A binder for this lipoprotein from Lentzea faces a mixed surface: helices and neighbouring loops that display aromatic and aliphatic side chains among charged and polar ones. It has to cover the oily groups without burying a charge that has no partner. The effects described here, structures and outcomes alike, are computed predictions and may differ from real binding.

The target sequence: MRLTLLAVVTVLTGCTTPEPPPVPRVTTSVEFPADEWDRRFDAAQRTPHPCGPATARSPECADWISAQADLVSALSAALRSREDSSRYSRTLAGIVKVLQSREAYTECGTDDTDCWRHAWQVNLASLALRTTLHDDHTR

The starting binder, a small helical protein and the first baseline: MEEEYTKEEIIDLFDEIIDKLEELEDDPELLRRFAEDMEKTNILDKIQEALRKGTFNDSERYQELGEFLKKFKEGLKEIIEEDKKK

Backbone model:
């Protein structure tokens, strides 16, 4: 009598296991296009560099800095929208460094040398991102 | 023989240089001298050129990049240390 009920329950239990937790293995349905982003960074960082010690306050340098900031902000949005965004945690931290340096650049006042220092920090942090993104992507 | 630079070592070199530039915040004359020296060497252009030379997995790209970053860091460190002796 009890064994007959257990057999029925077992059949019902078997039917309720077709719901393994959804495997969000397809959550990153497209591999992150790191090479395309690197080419965008290269284009934005094209030489000649417009932020020399005497030109750090120039409109050309300011536009170059703004282009870096816009690009890293776009990269941050692209990475944060992914379920695997934790894979890129160092890249996201590097983006924060670029944006902090950009903020310091916008506040540098009238001292060309101080403005140059911040512009170079933006440049170096943006260049470092290309290596950091690659390292995060290939881990 | 050239040293082999890993991607992690490259990232660390960038971070060290950025941090040392922050140390120059209170010394505008030293910063000006450093800026003039860096313009003469074209070191930033060389760093950008090295980054363009290959794919992410190109070991030659990282070796050139590491060499330039190391020279940049050592040059900056020497200037800071000479100023501290004054």

Is E25Y/E39M likely to strengthen binding? No, it probably weakens it. In the binder's first helix, Tyr25 keeps glutamate's contact with target Arg117 and adds a hydrogen bond to Gln121. In the second helix, Met39 reaches target Gly52 as well as Pro53. However, binder Phe14 and Leu21 lose contact with target Leu124 and Gln121 respectively, which may outweigh those gains.

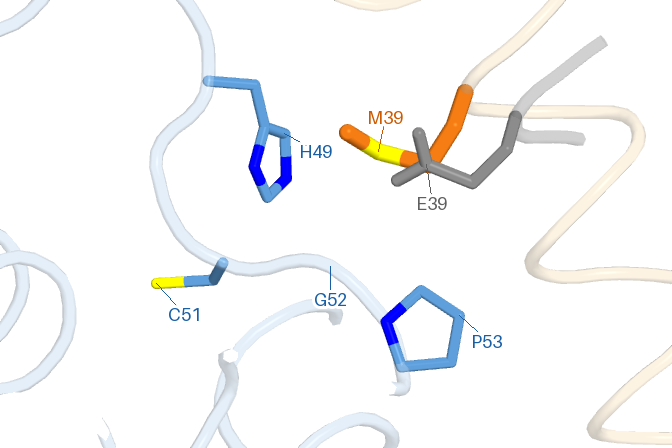
E39M beside target Gly52 and Pro53, with the old side chain gray, the new one orange and target residues blue. Dashes in these pictures mark polar contacts in a single prediction; the discussion ignores those that don't recur across predictions.

Does E39L/F56Y improve binding, or is it a liability? It's a predicted liability. Leu39 rests on target Pro53 as glutamate did. In the third helix, Tyr56 trades phenylalanine's contacts with target Ala34, Asp38 and His134 for Asp35, and binder Asn57 and Tyr62 also lose interactions with His134. Neither change is tested alone.

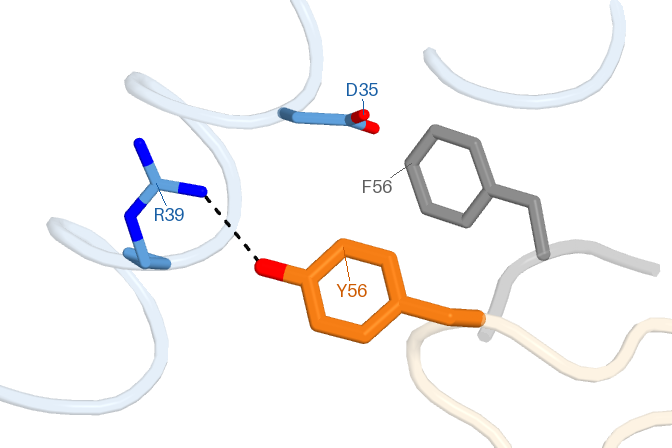
F56Y near target Asp35 and Arg39, with the old binder laid onto the new pose.

What's the verdict on L44M/T55Q? Favourable: predicted binding improves, and this becomes the baseline. Both changes lie in the third helix. Met44 retains leucine's contacts with target His49, Trp120 and Asn123 and also reaches Leu124. Position 55 makes no lasting contact before or after, so the longer, flexible methionine is the likelier contributor.

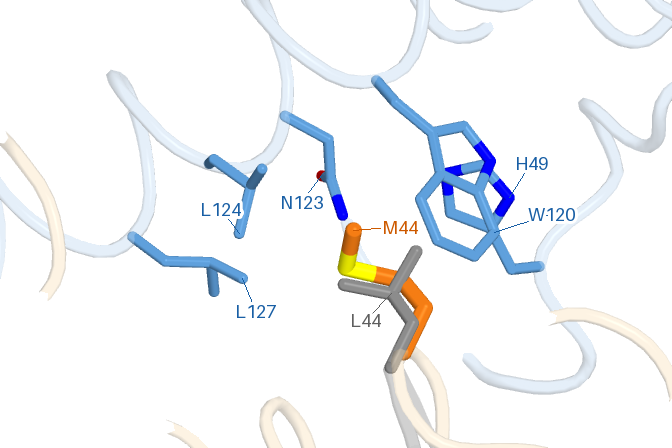
L44M among target His49, Trp120, Asn123 and Leu124.

Is F14L/M44L likely to strengthen binding? No, it probably weakens it greatly. Leu14, in the first helix, still touches target Leu124, Leu127 and Ala128, but with less surface than a phenyl ring offers. Restoring leucine at binder position 44 gives up its contact with Leu124. Thinner packing on both sides of that target residue could explain the drop.

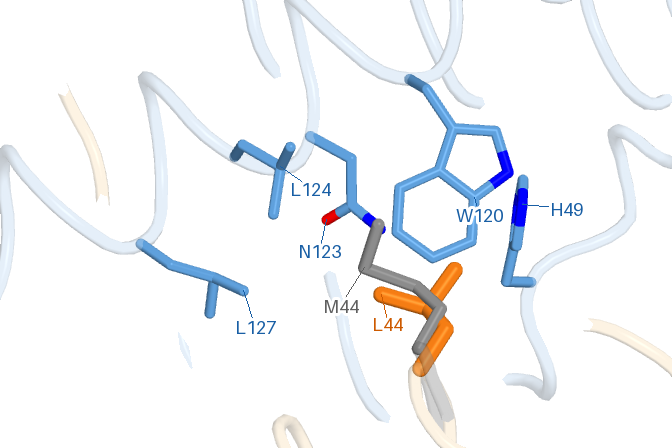
M44L with target His49, Trp120, Asn123 and Leu124.

Does K7R/R52K improve binding, or is it a liability? It is expected to improve binding, and both changes join the baseline. Arg7, in the first helix, keeps lysine's contacts, including a salt bridge to target Asp135 and a hydrogen bond to Thr138; its broad guanidinium group may suit these partners better. Lys52, in the third helix, still touches target Asp42 but loses arginine's salt bridge. Binder Gln48 also gains a hydrogen bond to the backbone of target Arg46, so the source of the benefit is uncertain.

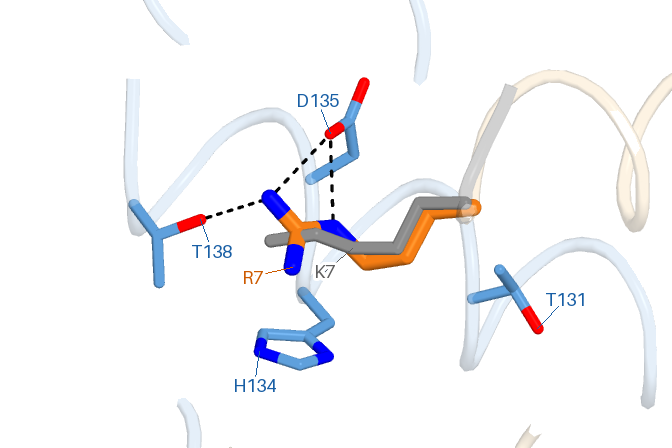
K7R beside target His134, Asp135 and Thr138.

What's the verdict on E25K/F56K? Favourable, with stronger predicted binding, so the baseline takes on both. Lys25 lies against target Arg117 as glutamate did, despite the like charge. Lys56 abandons phenylalanine's contacts with target Ala34, Asp35, Asp38, Leu133 and His134. The contacts don't explain the gain, but they suggest that this ring is dispensable.

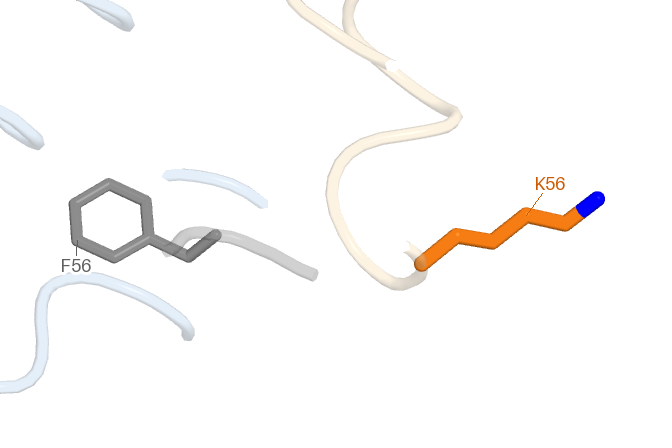
F56K, with the old binder laid onto the new pose and no target residue close enough to draw.

Is L51V/N57T likely to strengthen binding? No, it's probably neutral, and the baseline stays. The smaller Val51, in the third helix, still reaches target Leu127 and Arg130. Position 57, in the binder loop that follows, has no persistent contact with either side chain.

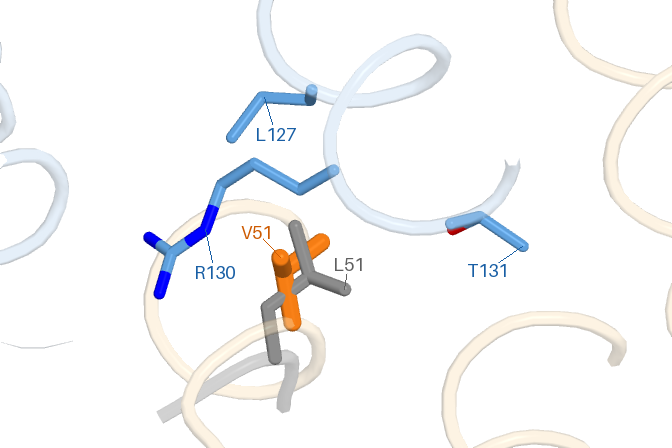
L51V beside target Leu127 and Arg130.

Does G54A/K70E improve binding, or is it a liability? It's a severe liability in the prediction. Neither Gly54 in the binder's third helix nor Lys70 in its fourth has a steady hold on the target, yet the new design cannot be placed with confidence. The added methyl group or the reversed charge may disturb the binder's own fold.

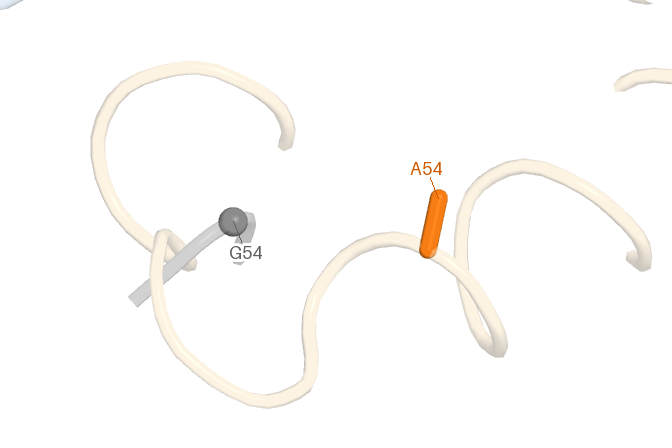
G54A, with the variant laid onto the earlier design's pose and no target residue close enough to draw.

What's the verdict on F14I/R61E? Unfavourable, with weaker binding expected. Ile14 keeps target Leu124 and Ala128 but loses Leu127. In the fourth helix, Arg61 only grazes target Arg130 and His134, and Glu61 makes no lasting contact. Losing the ring at position 14 seems the likelier cause.

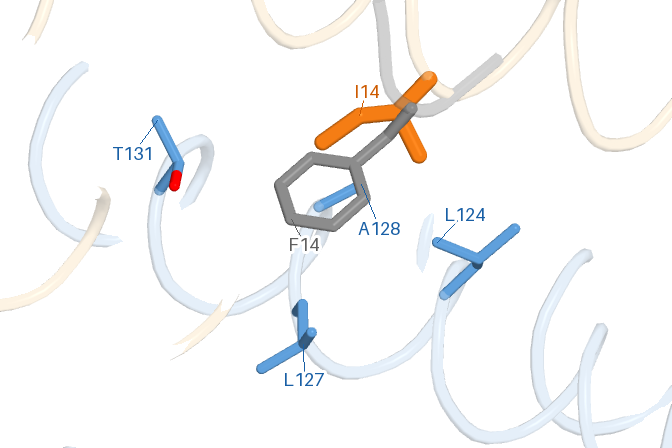
F14I near target Leu124, Leu127 and Ala128.

Is I18E/L51V likely to strengthen binding? No, it probably weakens it. Glu18, in the first helix, gains a salt bridge to target Lys97 but loses isoleucine's contact with Ala125. Val51 keeps its partners and was tolerated earlier, which points to position 18. A carboxylate beside target Leu124 may cost more to strip of water than the salt bridge repays.

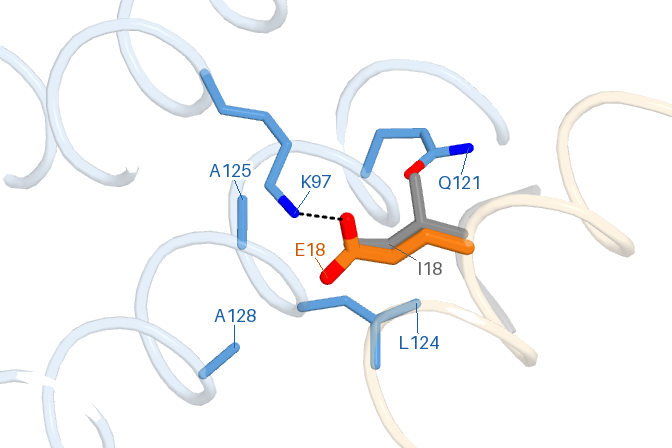
I18E with target Lys97, Leu124 and Ala125.

Does E8T/F14I improve binding, or is it a liability? It's likely a liability. Thr8, in the first helix, gives up glutamate's salt bridge to target Arg139. Ile14 keeps all of phenylalanine's partners this time, though binder Phe72 slips off target Leu124. Each design that shrinks Phe14 fares worse, albeit always with a second change.

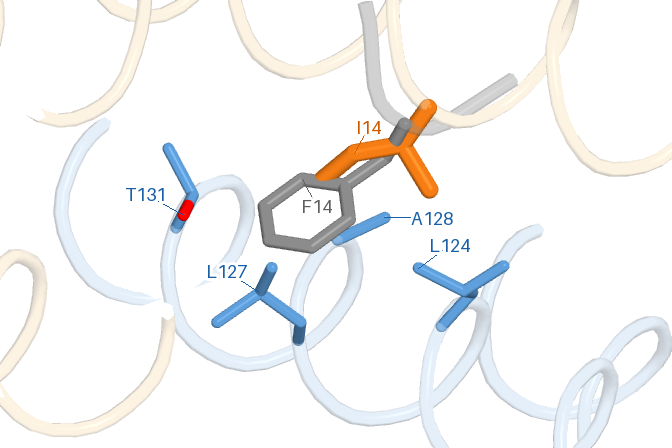
F14I against target Leu124, Leu127 and Ala128.

What's the verdict on L51T/F72I? Neutral: predicted binding is about the same, and neither change is kept. Thr51 holds target Leu127 but loses Arg130. Ile72, in the fourth helix, holds target Trp120 but loses Leu124. Binder Leu21 now touches Trp120, which may help compensate.

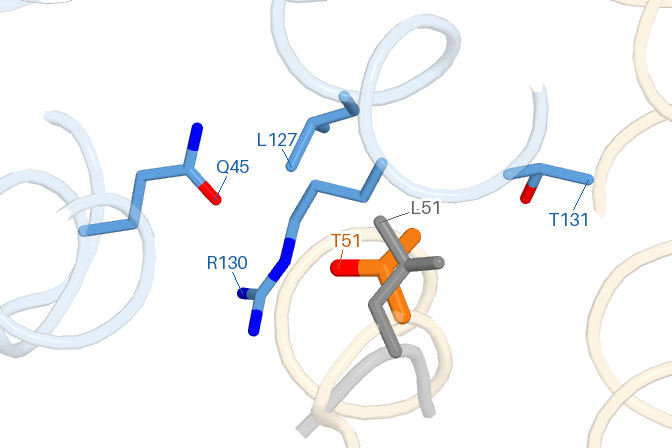
L51T near target Leu127 and Arg130.

Is I18A/L31I likely to strengthen binding? No, it probably weakens it sharply. Ala18 keeps its backbone hydrogen bond to target Gln121 but is too short to reach Leu124 and Ala125. Ile31, in the second helix, preserves leucine's contacts with target Thr113, Trp116 and Arg117. A gap at position 18 is the more plausible cause.

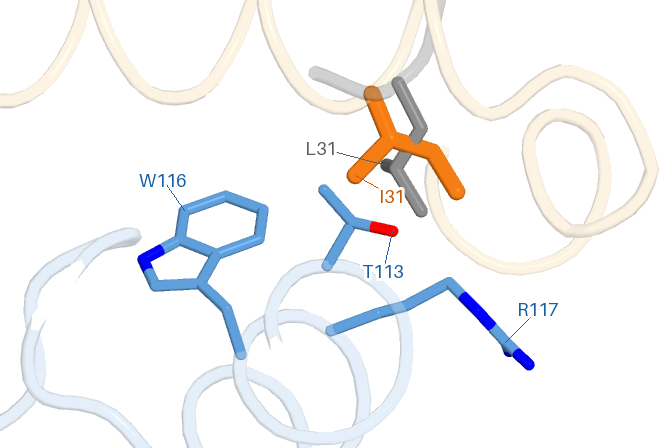
L31I against target Thr113, Trp116 and Arg117.

Does E39M/D58I improve binding, or is it a liability? It's predicted to be a major liability. Met39 adds target Gly52 and Trp120 to its contact with Pro53, while binder Glu49 lets go of target Thr47. Position 58, in the fourth helix, only brushes target His134 before and after. The contacts hardly account for so large a loss; swapping acids for oily groups may suit these positions poorly.

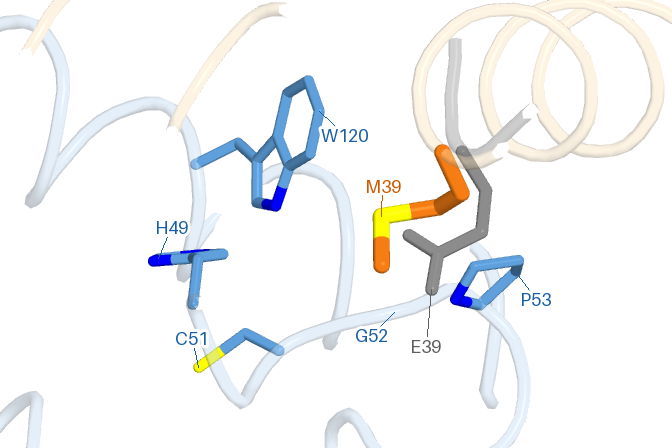
E39M with target Gly52, Pro53 and Trp120.

What's the verdict on M44G/K52L? Unfavourable, with much weaker predicted binding. Gly44 loses methionine's contacts with target His49, Asn123 and Leu124 and scarcely meets Trp120. Leu52 still touches target Asp42, but offers it no complementary charge. Glycine probably leaves a cavity and may loosen the helix, as binder Ile43 and Asp45 also lose contacts.

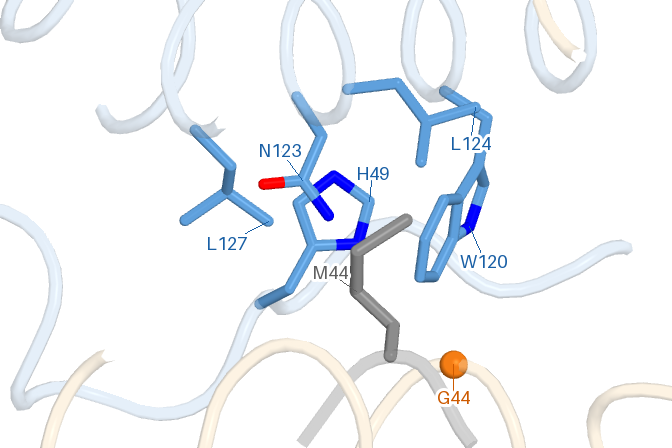
M44G near target His49, Trp120, Asn123 and Leu124.

Is I18F/D45E likely to strengthen binding? No, it probably weakens it. Phe18 gains packing against target Lys97 and Gln121 but leaves Leu124, suggesting that a ring fits less well than isoleucine. Glu45, in the third helix, keeps target Thr47 but loses aspartate's contact with Pro48 and its hydrogen bond to the His49 backbone.

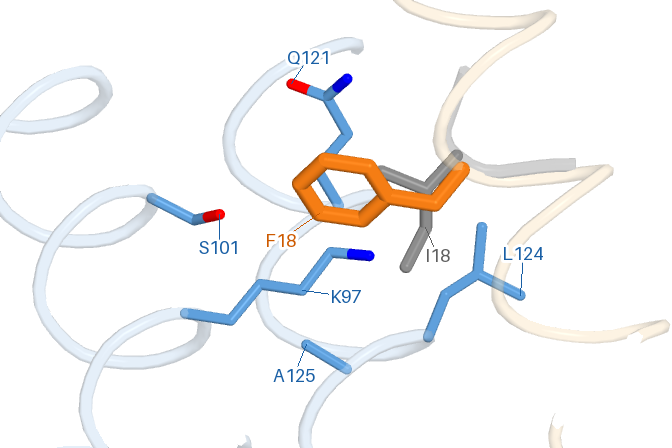
I18F with target Lys97, Gln121, Leu124 and Ala125.

Does R32N/D45S improve binding, or is it a liability? It's expected to be a liability. Asn32, in the second helix, keeps arginine's hydrogen bond to target Thr113. Ser45 loses aspartate's hold on the target loop from Thr47 to His49, and binder Gln48 sheds hydrogen bonds to target Gln45 and Asn123. Which change is responsible is unclear.

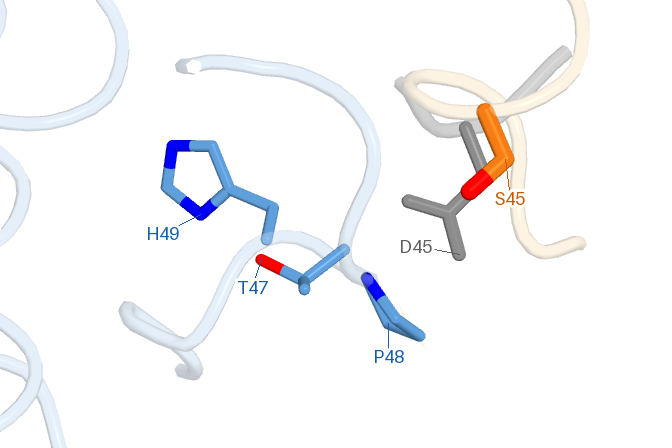
D45S near target Thr47, Pro48 and His49.

What's the verdict on L31T/D45L? Neutral, with predicted binding essentially unchanged, so the baseline stands. Thr31 keeps target Thr113 and Trp116 but loses Arg117, while binder Pro28 gains Thr113. Leu45 leaves the target loop, as serine did. Losing those loop contacts is therefore probably not enough to explain the earlier setbacks involving position 45.

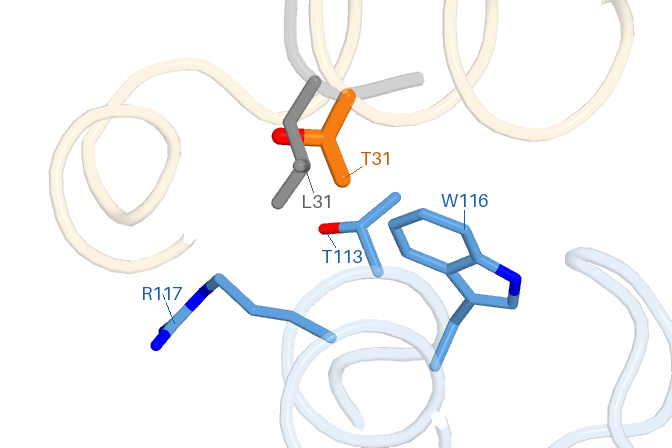
L31T near target Thr113, Trp116 and Arg117.

Is F34N/F72H likely to strengthen binding? No, it probably weakens it greatly. Asn34, in the second helix, all but loses phenylalanine's contact with target Trp116, and binder Leu21 and Leu31 lose that tryptophan too. His72 adds a hydrogen bond to target Trp120 but drops Leu124, a loss tolerated with isoleucine. Polar groups in this oily cluster may upset both the interface and the binder's core.

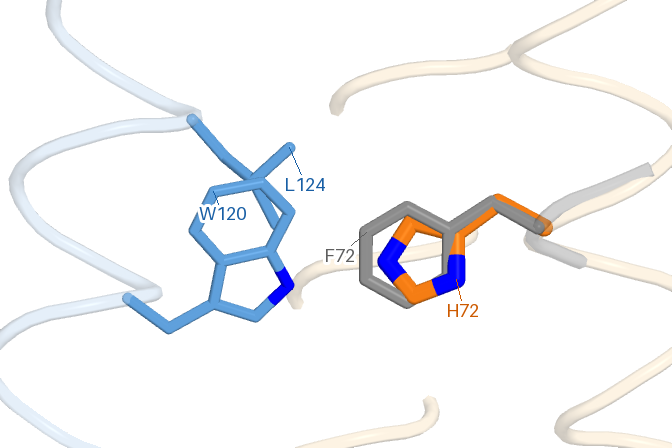
F72H with target Trp120 and Leu124.

The best design overall carries K7R/E25K/L44M/R52K/T55Q/F56K. It has a confidently modelled interface and is predicted to bind far better than the starting binder.

Its sequence: MEEEYTREEIIDLFDEIIDKLEELKDDPELLRRFAEDMEKTNIMDKIQEALKKGQKNDSERYQELGEFLKKFKEGLKEIIEEDKKK

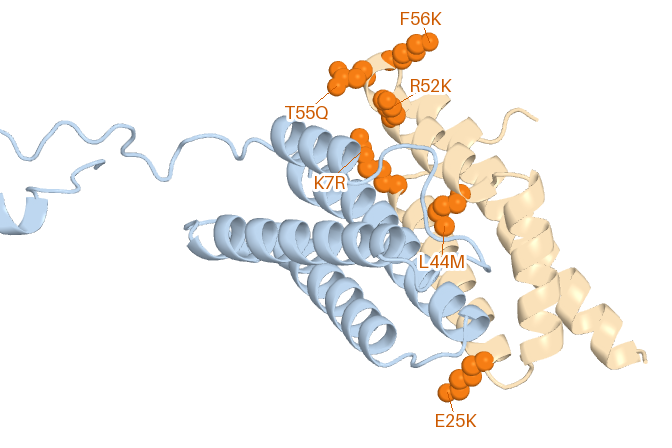
The final complex, with the target pale blue, the binder pale orange and side chains that differ from the start as orange spheres.

So what does this target want from a binder? The predictions favour close hydrophobic cover of its Trp116, Trp120, Leu124 and Leu127. On the binder, that means an aromatic ring at position 14, a medium branched side chain at 18, methionine at 44 and nonpolar groups at 34 and 72. Around this core, the best design pairs its Arg7, Glu8, Asp15 and Glu22 with target Asp135, Arg139, Lys97 and Arg117, respectively. Binder positions 31 and 51 appear to accept smaller residues, and 56 need not touch the target.

Because changes come in pairs, individual effects remain inferences. Still, the predictions argue against shrinking binder positions 14, 18 or 44, making the aromatic cluster polar, putting oily residues at 39, or combining G54A with K70E. An extra hydrogen bond or salt bridge does not appear to make up for poorer packing in the core.